# Mutating a minibinder against a rhodanese domain

The target is the rhodanese domain of mouse thiosulfate sulfurtransferase.

Target sequence: LGPSLRVLDASWYSPGTRQARKEYQERHVPGASFFDIEECRDTTSPYEMMLPSEAHFGDYVGNLGISNDTHVVVYDGDDLGSFYAPRVWWMFRVFGHRTVSVLNGGFRNWLKEGHPVTS

Starting binder: RRLKPASKAVVELADEILDNFGLSKSQADVHAYVDDKGTDILIIVFNGRAQLFYQDKKGQGGFFFLPLSKLEAQIRKHFDDDVSDELMDAVNQ

Structure prediction before any mutation:
């Protein structure tokens, strides 16, 4: 039985400001995986942050435990709630995975509501 | 003019992005177009930040998050000067 729900921390911050992976490692929504936009992109492009191939995307998210039947919830840790998560949400939609949503209020609201976190 | 109004689909995408931020349309400047090569272009500006989305007819594109001060340089990497000038004119209104 595969999981019916997967949560992704899709945080990304400008170099020299916050360290998204470090913050994920220190605390995140229980069961969440880190989605690394720097890895899941077109690495052959001279431009940063271009869409990966469908095959690369599929392999990447498959290794996170995501299949066609998985509901995906994406969040990030921005002070405005969910500033970067919409990019990852959009990537799922582009590649045909429509059962994806952004966590309302982001990680900021998750913490404000007193929900559990883990490391 | 090289830019035309964006398709309904791109306008709806912009609305969904604003909803994900918890922002109303009055809190952000939204610039949505399609260029004469069929590239969809979306720029959202608020609080000194910019998001640049584009996707061409072949599905190639990207989604960039930038300080507003870096937006023009990023645009000019991907579009010729005529399109870039039109985009920056719109952003600087």
């Amino acid at each position: 039985l595969g999981p019916s729900l997967r949560v992704l921390d899709a945080s990304w911050y400008s170099p020299g400001t916050r360290q998204a992976r470090k913050e994920y490692q220190e605390r995140h929504v229980p069961g969440a995986s880190f989605f690394d936009i720097e890895e899941c992109r077109d690495t052959t492009s001279p431009y940063e942050m271009m869409l990966p191939s469908e095959a690369h995307f599929g392999d990447y998210v498959g290794n996170l435990g995501i299949s066609n039947d998985t509901h995906v919830v994406v969040y990030d840790g921005d002070d405005l709630g969910s500033f970067y998560a919409p990019r990852v949400w959009w990537m799922f939609r582009v590649f045909g995975h429509r059962t994806v949503s952004v966590l309302n209020g982001g990680f900021r609201n998750w913490l404000k509501e007193g929900h559990p976190v883990t490391s | 003019r090289r830019l035309k109004p964006a398709s309904k689909a791109v306008v709806e995408l912009a609305d969904e992005i604003l909803d994900n931020f918890g922002l109303s349309k009055s809190q952000a400047d939204v610039h949505a177009y399609v260029d004469d090569k069929g590239t969809d272009i979306l720029i959202i500006v608020f609080n000194g930040r910019a998001q640049l989305f584009y996707q061409d007819k072949k599905g190639q594109g990207g989604f960039f998050f930038l300080p507003l001060s870096k937006l023009e340089a990023q645009i000019r990497k991907h579009f010729d000067d005529d399109v870039s000038d039109e985009l920056m004119d719109a952003v600087n209104q």

All structures and binding effects described here are computed, not measured.

1. Checked in silico, F64→S looks like a wash. On binder strand 5, F64 rests against target M49, whereas serine finds no lasting partner. That hydrophobic contact seems to contribute little, and the starting design remains the incumbent.

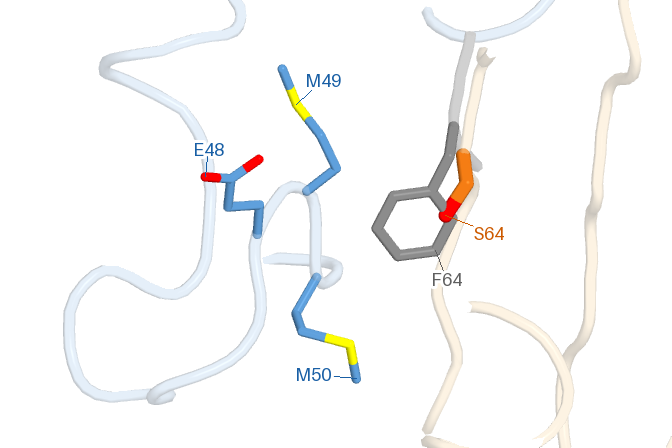
F64→S beside target E48, M49 and M50, with the old side chain gray, the new one orange and target residues blue. Only one of the repeated predictions is pictured each time, with dashes for its possible hydrogen bonds; some don't hold up in repeat predictions, and the text doesn't count them.

2. The model says R49→A weakens the interface. R49, on binder strand 4, forms a salt bridge with target D78 and leans on target F83. Alanine has neither the charge nor the reach for this, but the variant cannot be placed reliably, so the cause is uncertain.

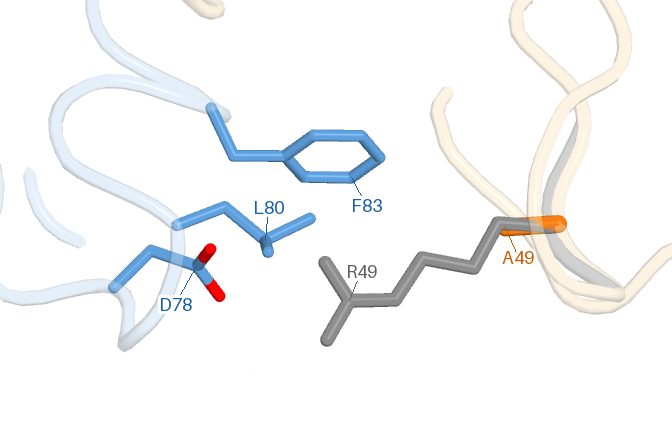
R49→A near target D78, L80 and F83, with the variant overlaid on the earlier pose.

3. Together, F53→D and Q55→S lower predicted affinity. On binder strand 4, F53 lies against target W90, while Q55 grazes target L51, W90 and V94. A carboxylate beside this nonpolar patch is plausibly costly, but the new binding geometry is unclear and neither mutation is tested alone.

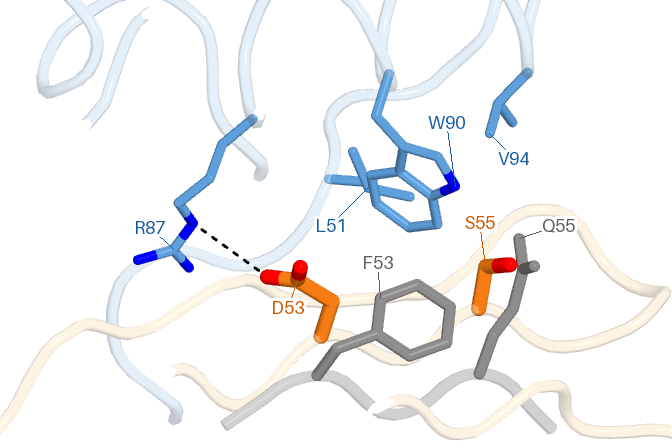
F53→D and Q55→S with target L51, R87, W90 and V94.

4. With R49→Y, predicted binding goes down. Tyrosine is large but cannot form the salt bridge to target D78. Without a dependable structure, the lost charge cannot be told apart from a poor fit of the new side chain. The binder keeps R49.

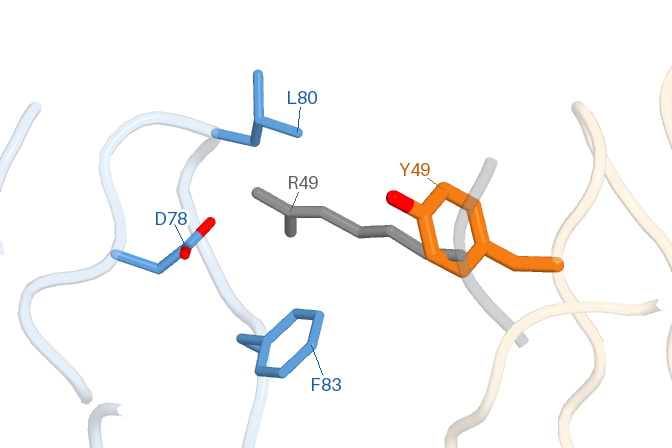
R49→Y with target D78, L80 and F83.

5. With F65→W, the binder is expected to hold the target much as before. F65, on binder strand 5, touches target F83, Y84 and R87; tryptophan retains only F83. The binder's R49 salt bridge also goes, as do contacts from its F21 and F46. The contacts do not explain why these losses are tolerated.

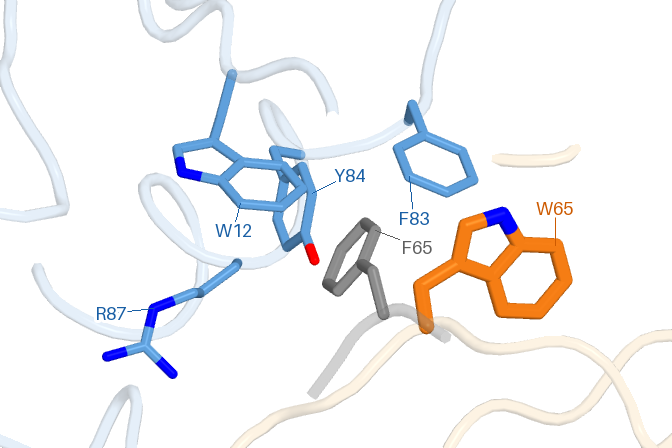
F65→W with target W12, F83, Y84 and R87.

6. Once F46→K is introduced, the modelled interaction persists essentially unaltered. The ring on binder strand 3 meets target F83, while lysine makes no stable contact. Several other binder residues adjoin F83, which may make this one dispensable.

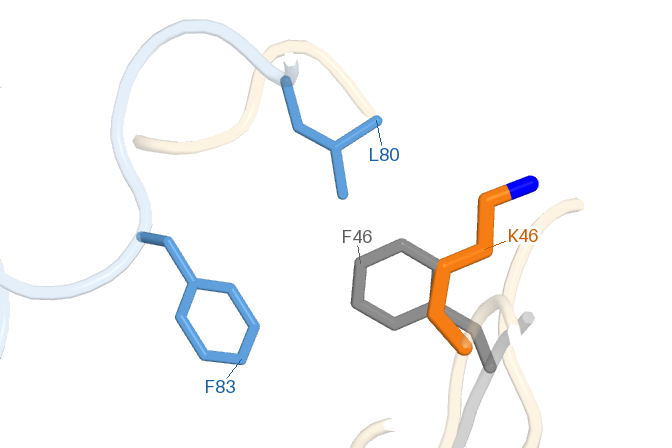
F46→K with target L80 and F83.

7. In silico, F65→S looks like an upgrade. Serine stays in touch with target F83, Y84 and R87 and adds a hydrogen bond to the F83 backbone. Binder L13, F53 and F63 gain contacts with target R93, R87 and I37, respectively, though binder F46 leaves F83. Removing bulk may let the surrounding surfaces settle together. This variant becomes the incumbent.

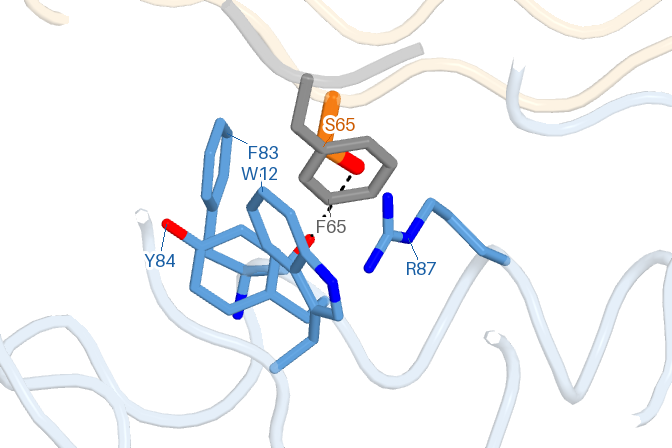
F65→S with target W12, F83, Y84 and R87.

8. According to the model, G61→W weakens the interface. On binder strand 5, tryptophan preserves glycine's backbone hydrogen bond with target L51 and adds contacts with target L51, W90 and V94. However, the binder shifts, and among other rearrangements its Q51 loses a hydrogen bond to target F83. Making room for the ring apparently costs more than the new contacts return.

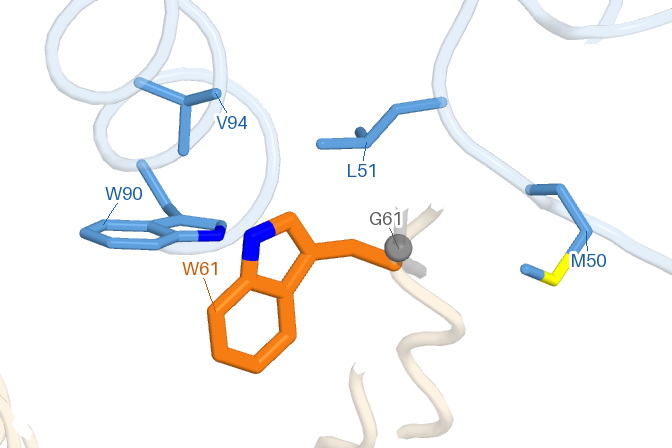
G61→W with target M50, L51, W90 and V94.

9. K77→S leaves predicted affinity about where it is. The lysine on binder helix 2 lies along target Y47, which the shorter serine hardly reaches. This side-chain contact appears to matter little, and the incumbent stands.

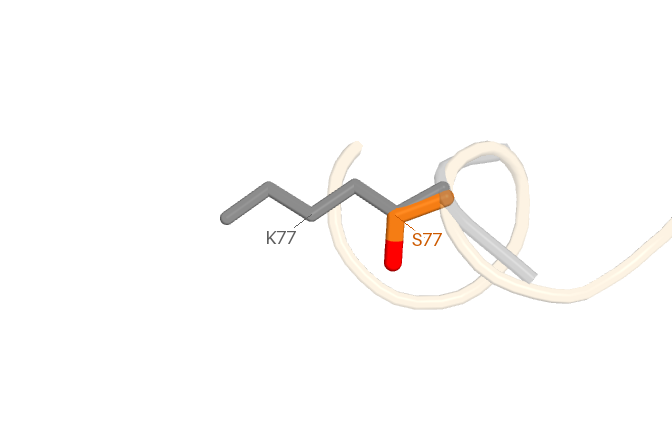
K77→S, with the old binder overlaid on the new pose and no target residue near enough to draw.

10. With S65→G, computed binding stays put. Glycine gives up the hydrogen bond to target F83 and only brushes that residue and target Y84. This suggests that serine's advantage over phenylalanine comes mainly from its small size. The binder retains S65.

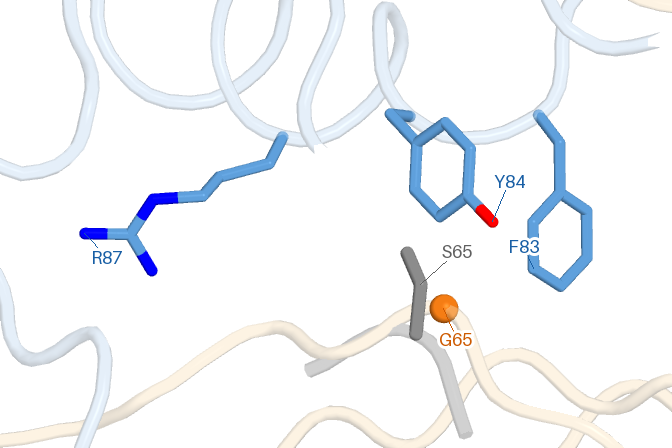
S65→G with target F83, Y84 and R87.

11. With N20→W and G61→W, the binder is predicted to bind far less avidly. Beforehand, N20 on binder helix 1 touches target V102, and binder G61 pairs with the backbone of target L51; afterwards, no trustworthy arrangement emerges. G61→W is already unfavorable alone, and a second bulky ring may add to the crowding.

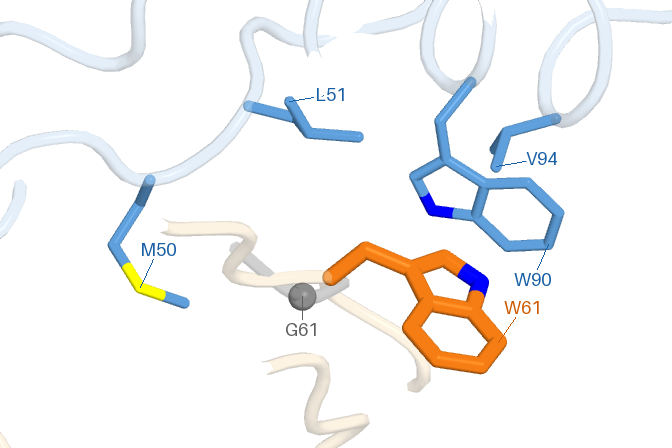
G61→W with target M50, L51, W90 and V94.

12. Once S65→Y is introduced, the computed interaction weakens. Tyrosine touches target F83 but loses the hydrogen bond to it, along with the contacts to target Y84 and R87. The salt bridge from binder R49 to target D78 disappears, as it does with tryptophan here. Again, a large ring seems to fit this spot less well than a small residue.

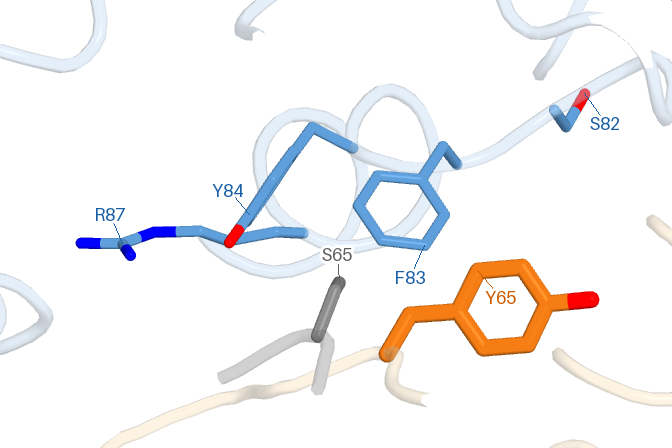
S65→Y with target S82, F83, Y84 and R87.

13. The model says F53→L greatly strengthens the interface. In the incumbent, F53 meets target P86, R87 and W90; leucine keeps only W90. Binder N20 now reaches target P86 and W89, and binder Q55 reaches W90, while contacts from binder L13 and I17 and the Q51 hydrogen bond drop away. A smaller hydrophobic residue may seat the target helix better, though the contacts hardly explain so large a gain. L53 joins S65 in the new incumbent.

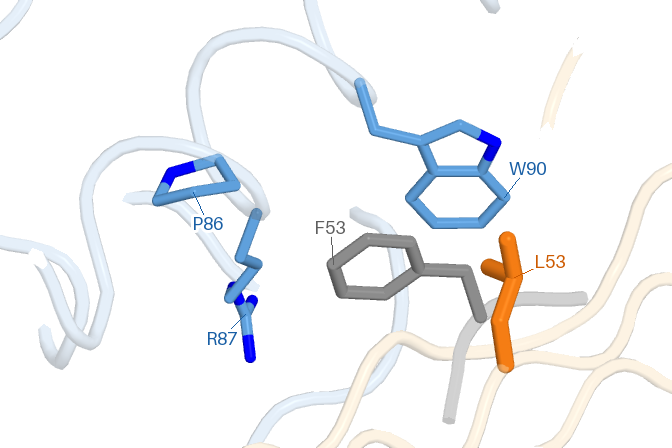
F53→L with target P86, R87 and W90.

14. E16→D leaves modelled affinity about as it is. From binder helix 1, either acid touches target W89 and forms a salt bridge with target R93. The site appears to tolerate a shorter side chain of the same charge, and E16 stays.

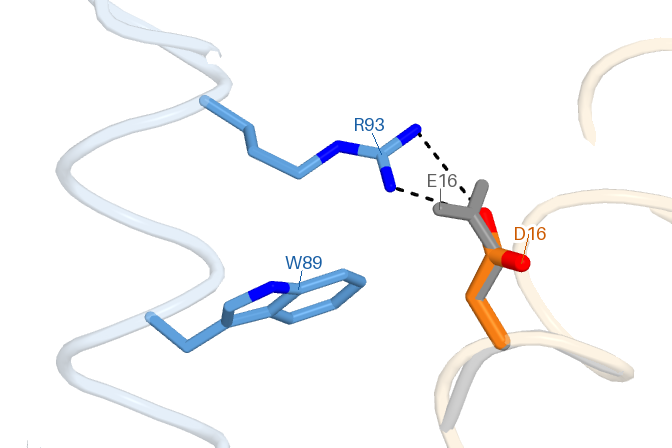
E16→D with target W89 and R93.

15. With F63→I, predicted binding falls sharply. The ring on binder strand 5 sits against target P86, R87 and W90. Isoleucine instead meets target I37, M49, L51 and M91, with a backbone hydrogen bond to M49. Binder N20 and Q55 lose their recent gains, although other contacts form. The ring's fit against the target helix seems hard to replace with contacts elsewhere.

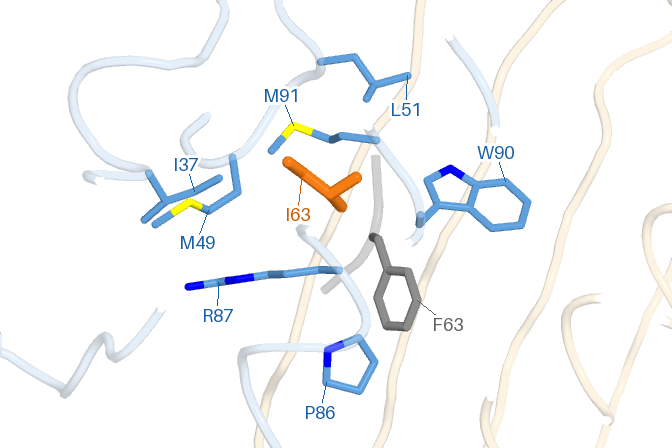
F63→I with target I37, M49, L51, P86, R87, W90 and M91.

16. With F21→M and F64→Y, the binder is expected to bind more avidly. On binder helix 1, F21 contacts target S82, F83 and P86, whereas methionine just skims S82 and P86. Binder Y64 keeps target M49, trades target M50 for E48 and hydrogen-bonds to the E48 backbone. Binder F46 and Q51 return to F83, while binder N20 and L53 lose target P86 and W90, respectively. Tyrosine's hydroxyl is a plausible contributor, but neither mutation is isolated. Both pass into the incumbent.

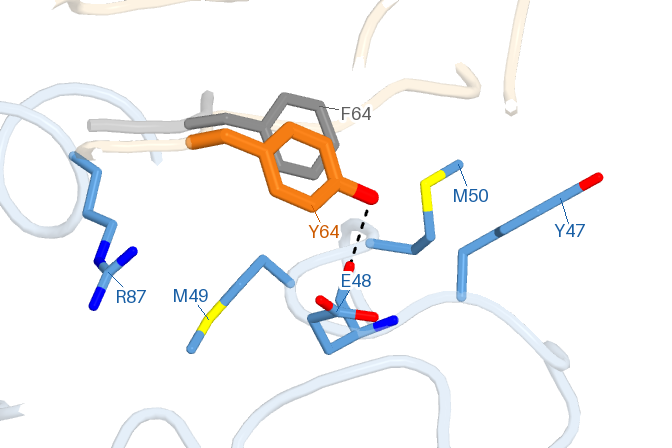
F64→Y with target Y47, E48, M49, M50 and R87.

17. Checked together in silico, L66→K and K77→R look like a wash. Position 66 on binder strand 5 scarcely reaches target F83 either way. Binder R77 preserves the contact and backbone hydrogen bond with target Y47 and adds a salt bridge to target E48. Elsewhere, binder L53 regains target W90 and binder F63 loses a backbone hydrogen bond with target M49. Gains and losses may cancel, and neither mutation is kept.

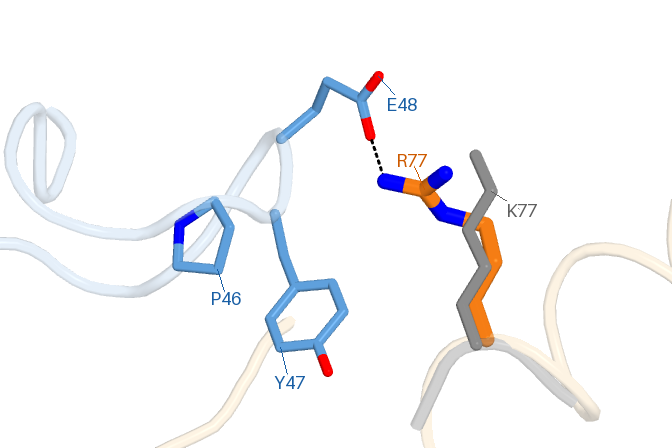
K77→R with target P46, Y47 and E48.

18. The model says R49→F leaves the interface about as strong. Phenylalanine forfeits the salt bridge to target D78 but, like arginine, lies against target L80 and F83. Nonpolar contact therefore seems sufficient in this design. Tyrosine's poorer showing could reflect its hydroxyl or the different background of that trial. The incumbent keeps R49.

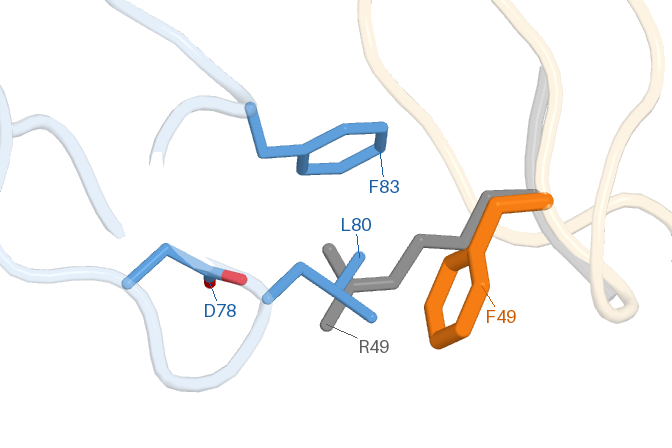
R49→F with target D78, L80 and F83.

The best design overall comes from trial 16. It carries F21→M, F53→L, F64→Y and F65→S, and is predicted to bind far better than the start, with a confidently modelled interface.

Final binder: RRLKPASKAVVELADEILDNMGLSKSQADVHAYVDDKGTDILIIVFNGRAQLLYQDKKGQGGFYSLPLSKLEAQIRKHFDDDVSDELMDAVNQ

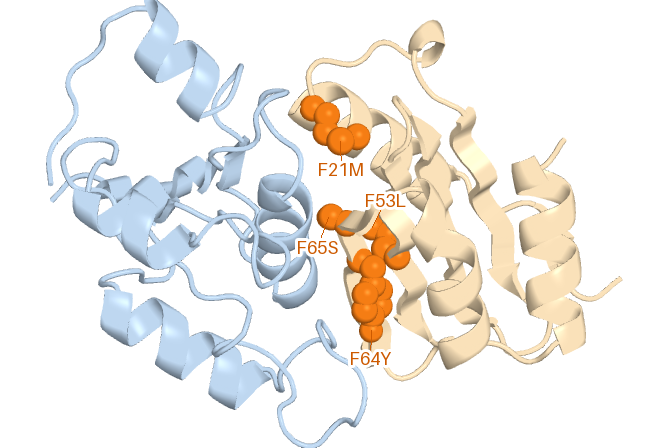
The final complex, with the target pale blue, the binder pale orange and side chains that differ from the start as orange spheres.

Against the target helix bearing P86, R87, W89 and W90, the predictions favor hydrophobic side chains of well-matched size: phenylalanine over isoleucine at binder position 63, but leucine over phenylalanine at 53. Binder L13, N20 and Q55 cover more of this helix, and either acid at 16 pairs with target R93.

Along the target loop from Y47 to L51, the favored design makes backbone hydrogen bonds through binder G61, F63 and K77. Its Y64, preferred in combination with M21, bonds to the backbone of target E48. Around target F83, the predictions favor serine or glycine at binder position 65 and a side chain at 49 that reaches target L80 and F83, as arginine and phenylalanine do. Binder positions 46 and 77 tolerate the substitutions tried.

The predictions argue against tryptophan at binder position 61, especially alongside another at 20, and against aromatic rings at 65. In the starting background, they also disfavor alanine or tyrosine at 49 and the pairing of aspartate at 53 with serine at 55.